Client: A threonine near the end of a helix sits in the middle of the site on my target, a bacterial L-dopachrome isomerase. My binder is a nanobody.

The target is: MPLLTLRTNVPIAEADQIALMAELSHQMASALGKPESYVMVTLEAGRAMMFGGSESPTVLLQLKSLGLGTDQTNGLSELLSALVETNLGIPADRTYIEFSSPERAFWGWNGKTFA

The starting nanobody is: QVQLVESGGGVVQPGRSLRLSCAASGFTVSSSSMGWYRQAPGKQRELVASIYRFNPEPNYADSVKGRFTISRDNSKNTMYLQMNSLKPEDTAVYYCAKKTVGLSGGIDYYWGQGTQVTVSS

Backbone model:
């Protein structure tokens, strides 16, 4: 039930976008201990973005997952920051990550909710 | 097993050029994030240039911008550093590195053995 959204001003060729999404999907399944069949990744590259008054490489990540605990988020922040730095060259201090754990009744799948 | 072997260092006069090579085995250079680093005597190792798996724009240290060019040849599984307009301050051991995300979630490096570059008048 994880959804990872990545938005960046770094331009990424279409074939590389697919490869990056596959890597992120594998990494999220492993890090969250969930089957990859439940992981969705969305990617928006080459967007107009500014951070700290600068257009230098930057990224916004959003991770939504049922049951995501506040005790996990520091480790996930380290992992996600390392993934975007090694793959895209985006420094950790220009990486924002929003974490959320939706209420089960507000997360729909397969024509129902997880309530 | 990941291995990195640097070559192409030497002694040159200021203003001259050198090209360093990093021959890789155990992984594919074209699909990896890699970089060149250097360490001068008595100083810490510093980044010179990086190339990324999914970002086409290389990154360079300010001290080498416009003089150095990082590249790779996928057919030879080799990364290069073209060093033009060399200065005495460029004297260092140059290392190539492969970057990966470690088991702990941080960045891990695989290092080569290094190649010496000496720029002296």
């Amino acid at each position: 039930m994880p959804l990872l959204t990545l938005r960046t001003n770094v331009p990424i060729a279409e074939a590389d976008q697919i490869a990056l999404m596959a890597e992120l999907s594998h990494q999220m399944a492993s890090a969250l201990g969930k089957p990859e069949s439940y992981v969705m990744v969305t990617l928006e590259a080459g967007r107009a973005m500014m951070f700290g008054g600068s257009e230098s490489p930057t990224v916004l990540l959003q991770l939504k997952s049922l049951g995501l605990g506040t005790d996990q988020t520091n480790g996930l922040s380290e992992l996600l920051s390392a993934l975007v730095e090694t793959n895209l060259g985006i420094p950790a201090d220009r990486t924002y990550i929003e974490f959320s754990s939706p209420e089960r009744a507000f997360w729909g799948w397969n024509g129902k909710t997880f309530a | 097993q990941v291995q990195l072997v640097e070559s192409g260092g030497g002694v040159v006069q200021p203003g001259r050029s050198l090209r360093l090579s990093c021959a890789a085995s155990g992984f594919t250079v074209s699909s990896s994030s890699m970089g060149w680093y250097r360490q001068a005597p008595g100083k810490q190792r510093e980044l010179v240039a990086s190339i990324y798996r999914f970002n086409p724009e290389p990154n360079y240290a300010d001290s080498v911008k416009g003089r150095f060019t990082i590249s790779r040849d996928n057919s030879k599984n080799t990364m290069y550093l073209q060093m033009n307009s060399l200065k005495p301050e460029d004297t260092a051991v140059y290392y190539c590195a492969k970057k990966t995300v470690g088991l702990s979630g941080g960045i891990d490096y695989y290092w080569g053995q290094g190649t010496q570059v000496t720029v002296s008048s």

Consultant: That is target T86. Nothing here is measured: structures and binding effects alike are computed. Numbering is sequential along each chain, not an antibody scheme.

In the binder's CDR1, S33 hydrogen-bonds to that threonine's backbone. In CDR2, Y52 rests on target L88 and G89, F54 lies against target D16, A19, L20 and N87, and N55 meets target V10 and L88. In CDR3, V101 covers target A82 and L83, and I107 covers target A82, E85 and T86. Each candidate mutates the baseline, the best binder so far, and is compared with it.

Client: Could Y52→V + P56→V + V101→L + G106→N give the binder a tighter hold?

Consultant: No, a looser hold is predicted. Binder V52 no longer reaches target G89, and binder L101 trades target A82 and L83 for L79. The hydrogen bonds from binder S33 and F54 to the target backbone also disappear, suggesting a shifted fit.

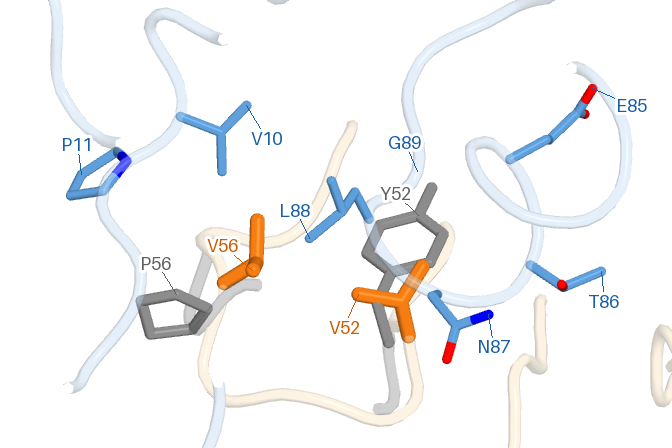
Y52→V + P56→V near target V10, L88 and G89, with old side chains gray, new ones orange and target residues blue. Each close-up shows one of several predicted models, with close polar atoms joined by dashes; the description keeps to bonds found in a majority of the models.

Client: Might R53→S + F54→D + T100→N + G106→F bind more poorly?

Consultant: Yes, far poorer binding is expected, with no reliable placement on the target. Aspartate would put a negative charge where the binder's ring meets target D16 and L20, a plausible cause that is not isolated here.

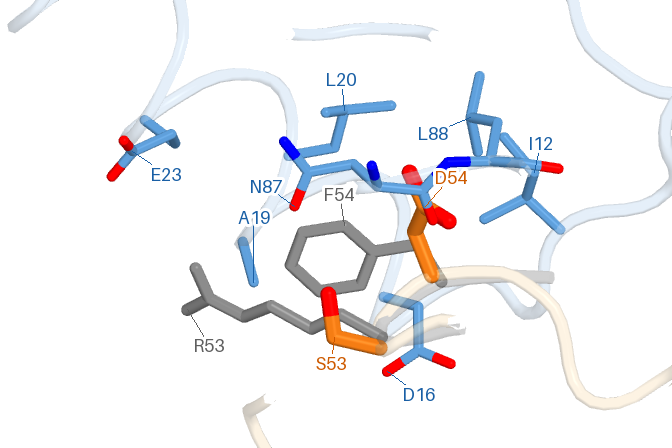
F54→D + R53→S laid onto the baseline pose, near target D16, L20 and E23.

Client: For my report, what is the expected effect of N55→R + P56→E + G105→L + G106→R?

Consultant: Essentially none is expected, so the baseline stays. Binder R55 preserves asparagine's contacts, including the hydrogen bond to target L88's backbone. Binder L105 gains target L79, while binder I107 loses target T86.

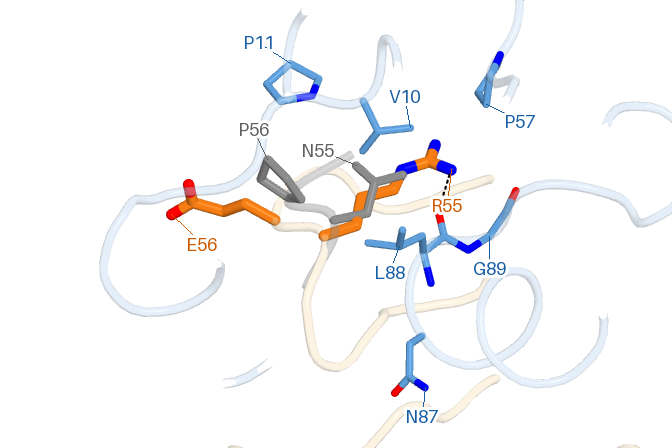
N55→R + P56→E near target V10, P11 and L88.

Client: How does S33→Y + F54→N + V101→Q + I107→L affect the thermodynamic favourability of binding?

Consultant: It drops sharply in the prediction, and no dependable pose emerges. Binder positions 54 and 101 both turn polar, which probably suits target L20 and L83 poorly.

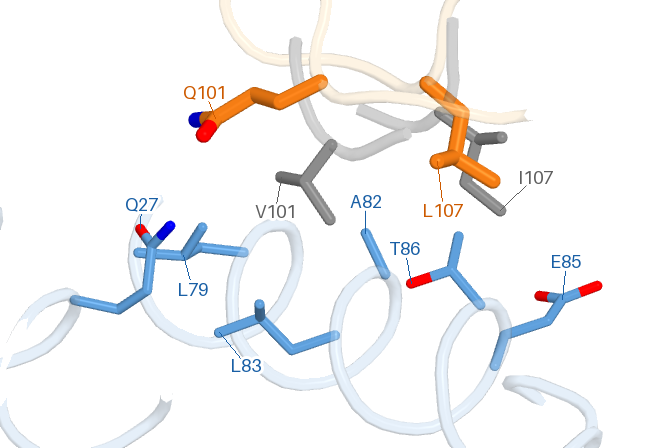
I107→L + V101→Q laid onto the baseline pose, near target A82, L83 and E85.

Client: Could S33→R + K99→Y + G105→A + I107→T tighten the hold?

Consultant: No, the modelled hold is much looser, and the binder's position is uncertain. Arginine may be too long to replace serine against target T86, and threonine offers less nonpolar surface than isoleucine.

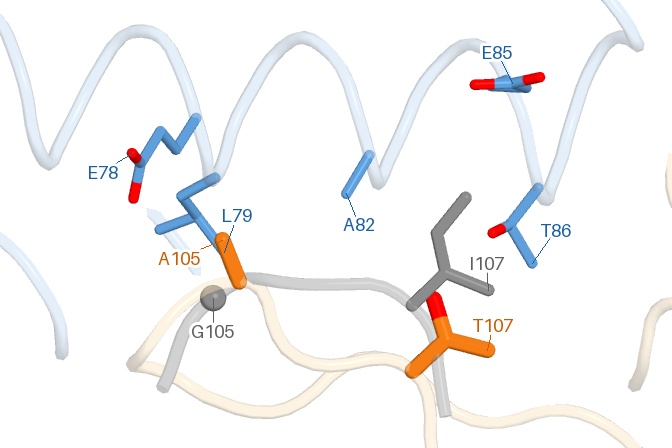
G105→A + I107→T near target A82, E85 and T86.

Client: Should I expect poorer binding from Y52→F + F54→N + V101→M + G105→K?

Consultant: Yes, far poorer binding is predicted, without a trustworthy pose. Binder positions 52 and 101 stay hydrophobic, so suspicion falls on losing the ring at 54, though the other mutations may contribute.

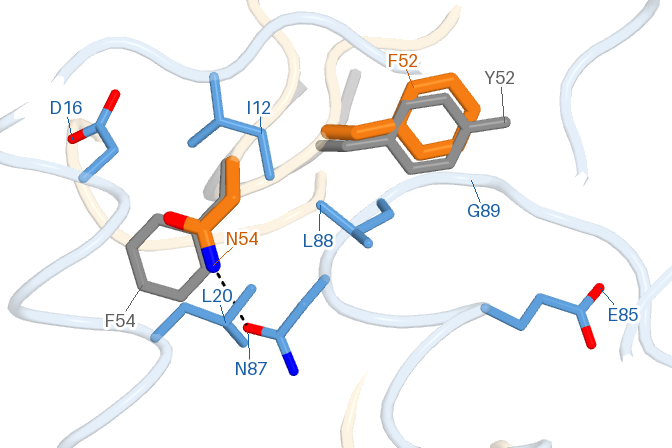
F54→N + Y52→F near target L20, N87 and L88.

Client: In short, what should S33→Y + Y52→T + G105→L + G106→Y do to binding?

Consultant: It is expected to diminish it. Binder Y33 still touches target T86 but lacks serine's hydrogen bond, and binder I107 leaves target E85 and T86. A new bond from binder T52 to target N87's backbone apparently cannot compensate.

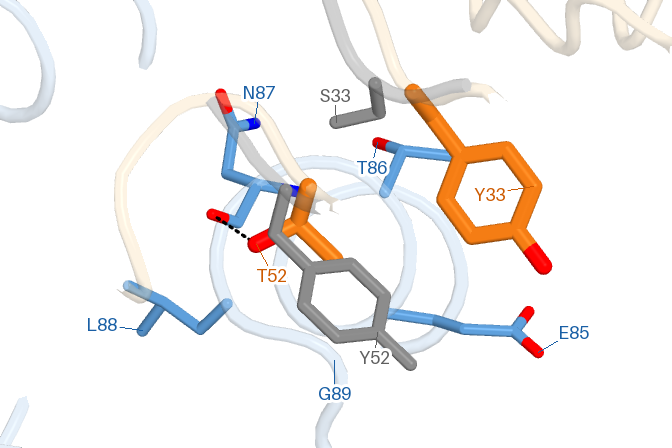
Y52→T + S33→Y near target T86, N87 and L88.

Client: What happens to the favourability of binding with S33→G + Y52→I + N55→T + S104→I?

Consultant: Its computed value falls steeply, and no convincing complex forms. Glycine removes the hydroxyl that bonds to target T86, and threonine may not reach target L88's backbone as asparagine does.

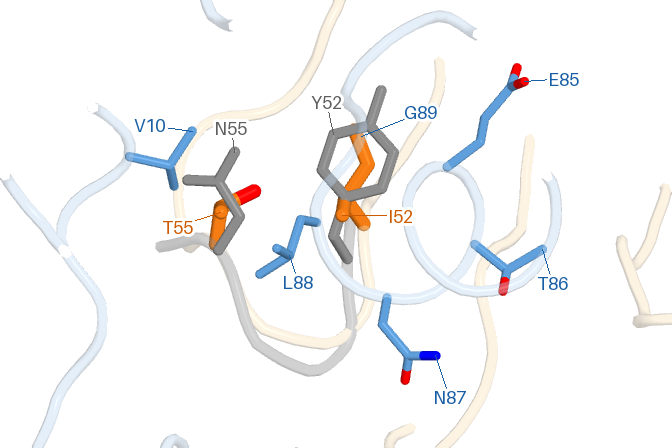
Y52→I + N55→T near target V10, L88 and G89.

Client: Could N55→R + G105→R + I107→Q give a firmer grip?

Consultant: No, the predicted grip stays similar, and the baseline stands. Binder R55 adds a hydrogen bond to target G89's backbone, and binder R105 reaches target L79. Binder Q107 keeps only target E85 among isoleucine's partners, perhaps cancelling those gains.

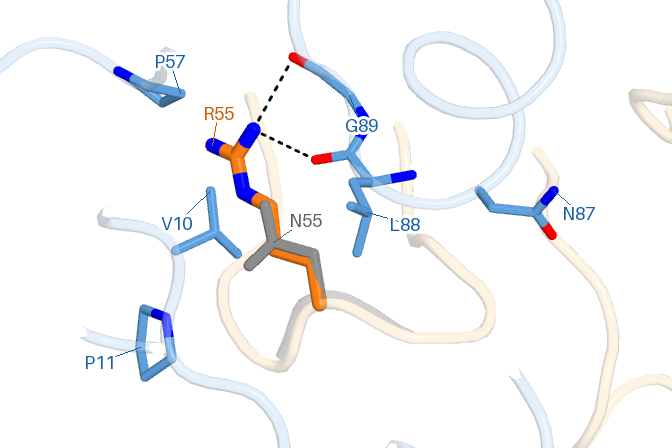
N55→R near target V10, L88 and G89.

Client: Might Y52→E + F54→M + P56→I + V101→F weaken binding?

Consultant: Yes, much weaker binding is expected, with no settled pose. Both of the binder's CDR2 rings go, and phenylalanine may be too bulky for valine's place against target A82 and L83.

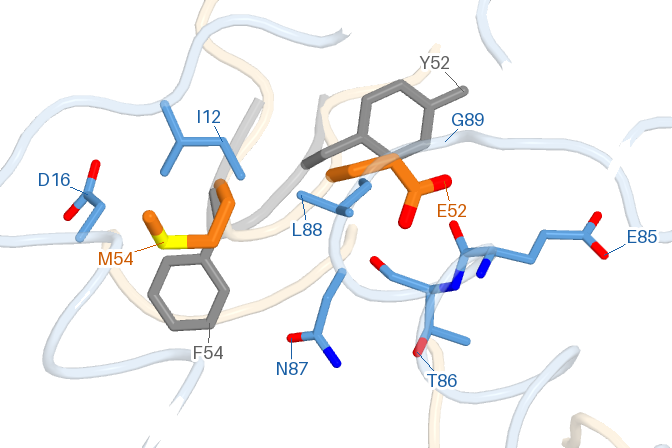
F54→M + Y52→E laid onto the baseline pose, near target D16, N87 and L88.

Client: What effect should I report for N55→R + P56→E + G106→R + I107→Q?

Consultant: It is expected to enhance binding, and this candidate becomes the baseline. Binder R106 forms a salt bridge with target E78, which glycine only grazes. Binder Q107 hydrogen-bonds to target T86, as isoleucine's side chain cannot, while still lying against target A82 and E85. Binder R55 bonds to the backbone of target L88 and G89, and binder E56 has no steady partner. Each mutation also appears in an earlier neutral candidate, so the combination seems to matter.

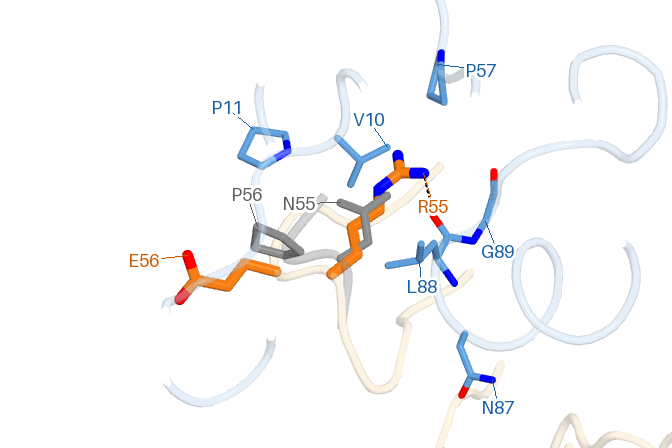
N55→R + P56→E near target V10, L88 and G89.

Client: How does Y52→D + R53→A + T100→L + G105→P change the thermodynamics?

Consultant: Binding is predicted to be far less favourable, and the pose is unresolved. Aspartate probably cannot replace the binder tyrosine's broad contact with target N87, L88 and G89, and proline may distort CDR3.

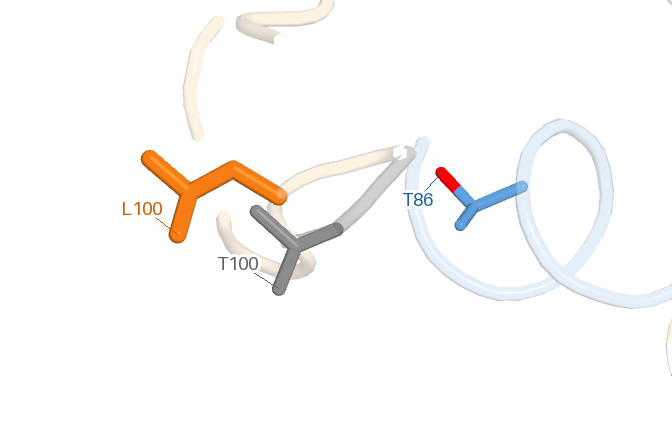
T100→L laid onto the baseline pose, near target T86.

Client: Could T100→V + L103→P + G105→R strengthen the hold?

Consultant: Yes, a tighter hold is predicted, and all three carry forward. Where glycine only brushes the helix, binder R105 lies along target G75 and L79 and hydrogen-bonds to the backbone of the former. Binder V100 and P103 add no contacts, though proline might steady the loop. The gain comes despite some losses, including binder R55's bond to target G89.

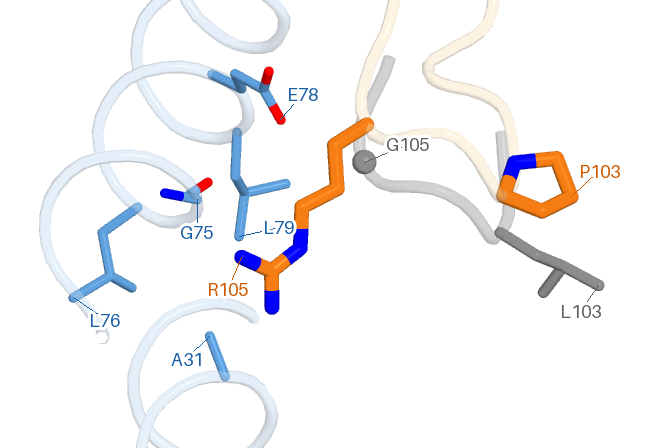
G105→R + L103→P near target G75, E78 and L79.

Client: Might S33→G + R55→T + V100→T + Q107→R bind less well?

Consultant: Yes, far less well by prediction, with no reliable docking. The binder side chains that hydrogen-bond to target T86 and L88 are replaced together, which may remove its anchoring at the helix end.

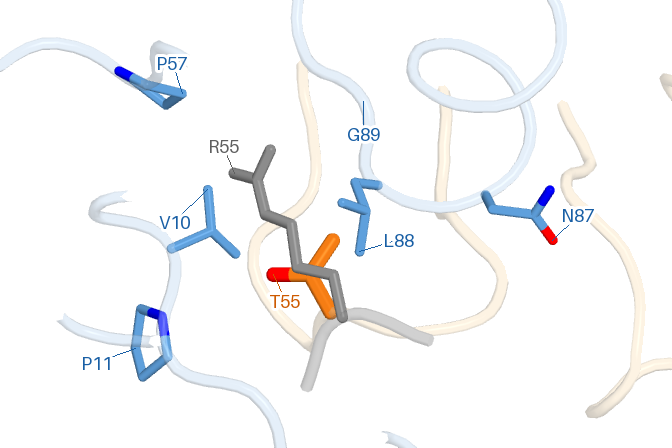
R55→T near target V10, L88 and G89.

Client: Briefly, what is expected of K99→M + S104→G + R105→G + Q107→R?

Consultant: No real change in predicted binding, so none of these is adopted. Binder position 105 gives up its hold on target G75 and L79, while binder R107 swaps the bond to target T86 for a salt bridge with E85. Loss and gain may balance.

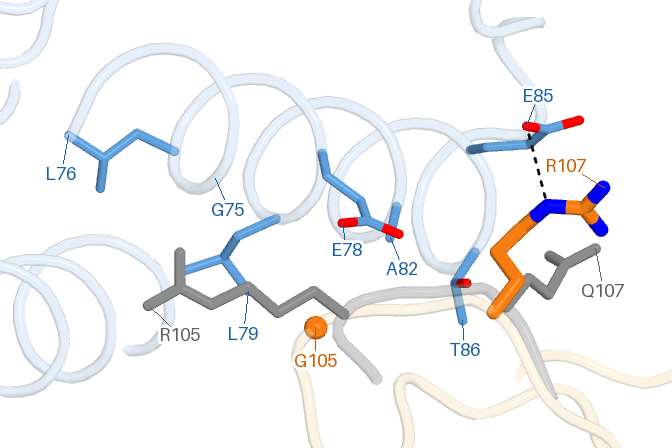
R105→G + Q107→R near target G75, L79, E85 and T86.

Client: How is the favourability of binding affected by R55→I + V101→R + R105→E?

Consultant: It goes far down in the model, leaving no credible pose. Isoleucine's side chain cannot hydrogen-bond to target L88, arginine brings charge against nonpolar target A82 and L83, and glutamate may repel target E78.

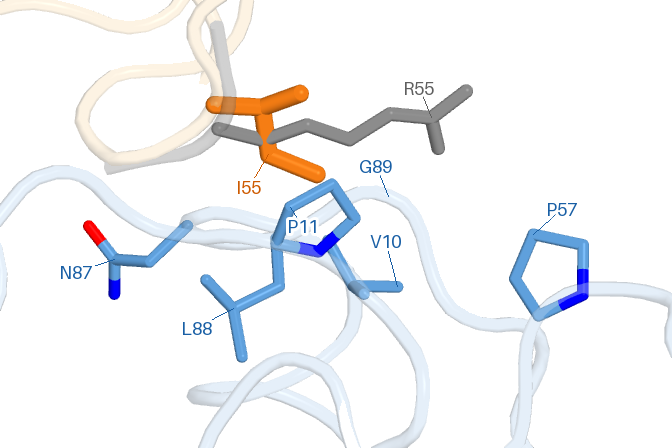
R55→I near target V10 and L88.

Client: Could Y52→L + R53→T + E56→F + Q107→S hold the target more tightly?

Consultant: No, a far looser hold is predicted, with the placement in doubt. In this baseline, binder R53 forms a salt bridge with target E23. Losing that charge, the tyrosine ring and glutamine's reach to target T86 could each contribute.

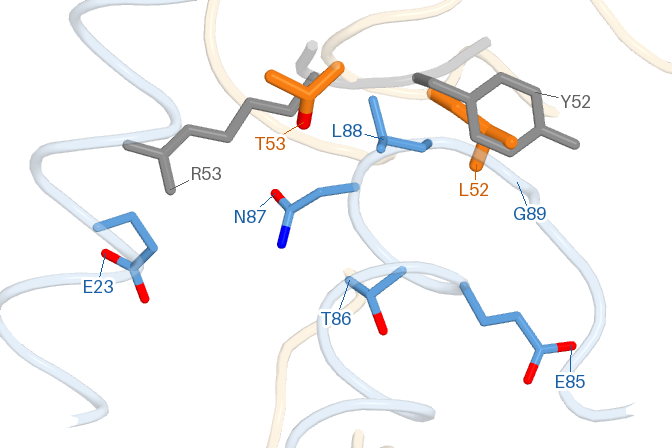
Y52→L + R53→T near target E23, N87 and L88.

Client: Might E57→G + K99→M + G102→S + Y109→F bind more poorly?

Consultant: No, it is predicted to bind better, and it becomes the baseline. The mutated residues' own contacts do not explain this: binder M99 only skims target T86, as lysine does, and the others have no steady partner. However, binder E56 now settles against target P11 and I12, with a backbone-to-backbone hydrogen bond to that proline. The neighbouring glycine may let CDR2 bend closer, but no candidate isolates it.

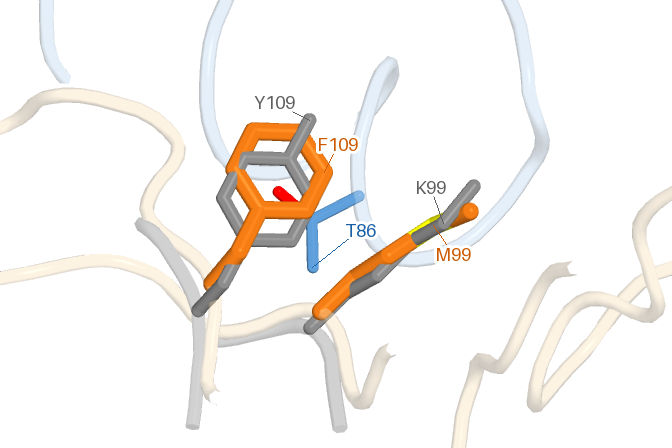
K99→M + Y109→F with target T86.

Client: Which design is best overall?

Consultant: That last candidate, with a confidently modelled interface and far better predicted binding than the start. It carries N55→R + P56→E + E57→G + K99→M + T100→V + G102→S + L103→P + G105→R + G106→R + I107→Q + Y109→F.

Its sequence is: QVQLVESGGGVVQPGRSLRLSCAASGFTVSSSSMGWYRQAPGKQRELVASIYRFREGPNYADSVKGRFTISRDNSKNTMYLQMNSLKPEDTAVYYCAKMVVSPSRRQDFYWGQGTQVTVSS

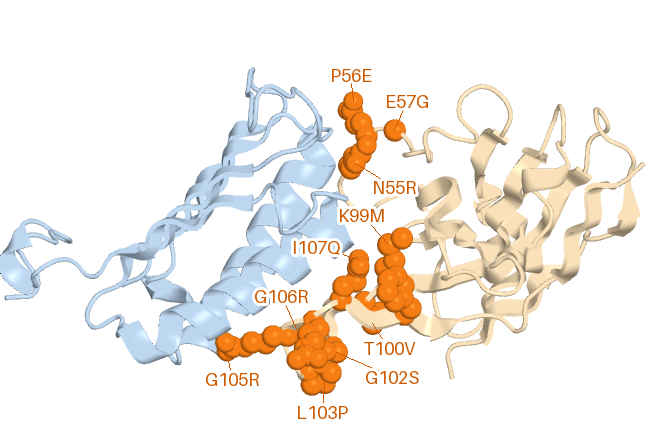
The whole final complex, with the target pale blue, the binder pale orange and side chains that differ from the start as orange spheres.

Client: What does this target want from a binder?

Consultant: The predictions favour keeping the binder's core: a small hydroxyl at 33 for target T86's backbone, tyrosine at 52 over target N87 to G89, phenylalanine at 54 against target A19 and L20, and a compact valine at 101 on target A82 and L83. Every candidate that alters one of these fares worse, as does every one replacing binder R53, although mutations always come in groups, so individual blame is an inference.

Around that core, they favour long polar side chains on the binder, in combination: arginine at 55 for target L88's backbone, glutamate at 56 beside a glycine for target P11 to A13, arginines at 105 and 106 near target G75 and E78, and glutamine at 107 for target T86. They argue against stripping the CDR2 rings, adding bulk or charge at binder 33 or 101, and putting threonine or isoleucine at binder 55.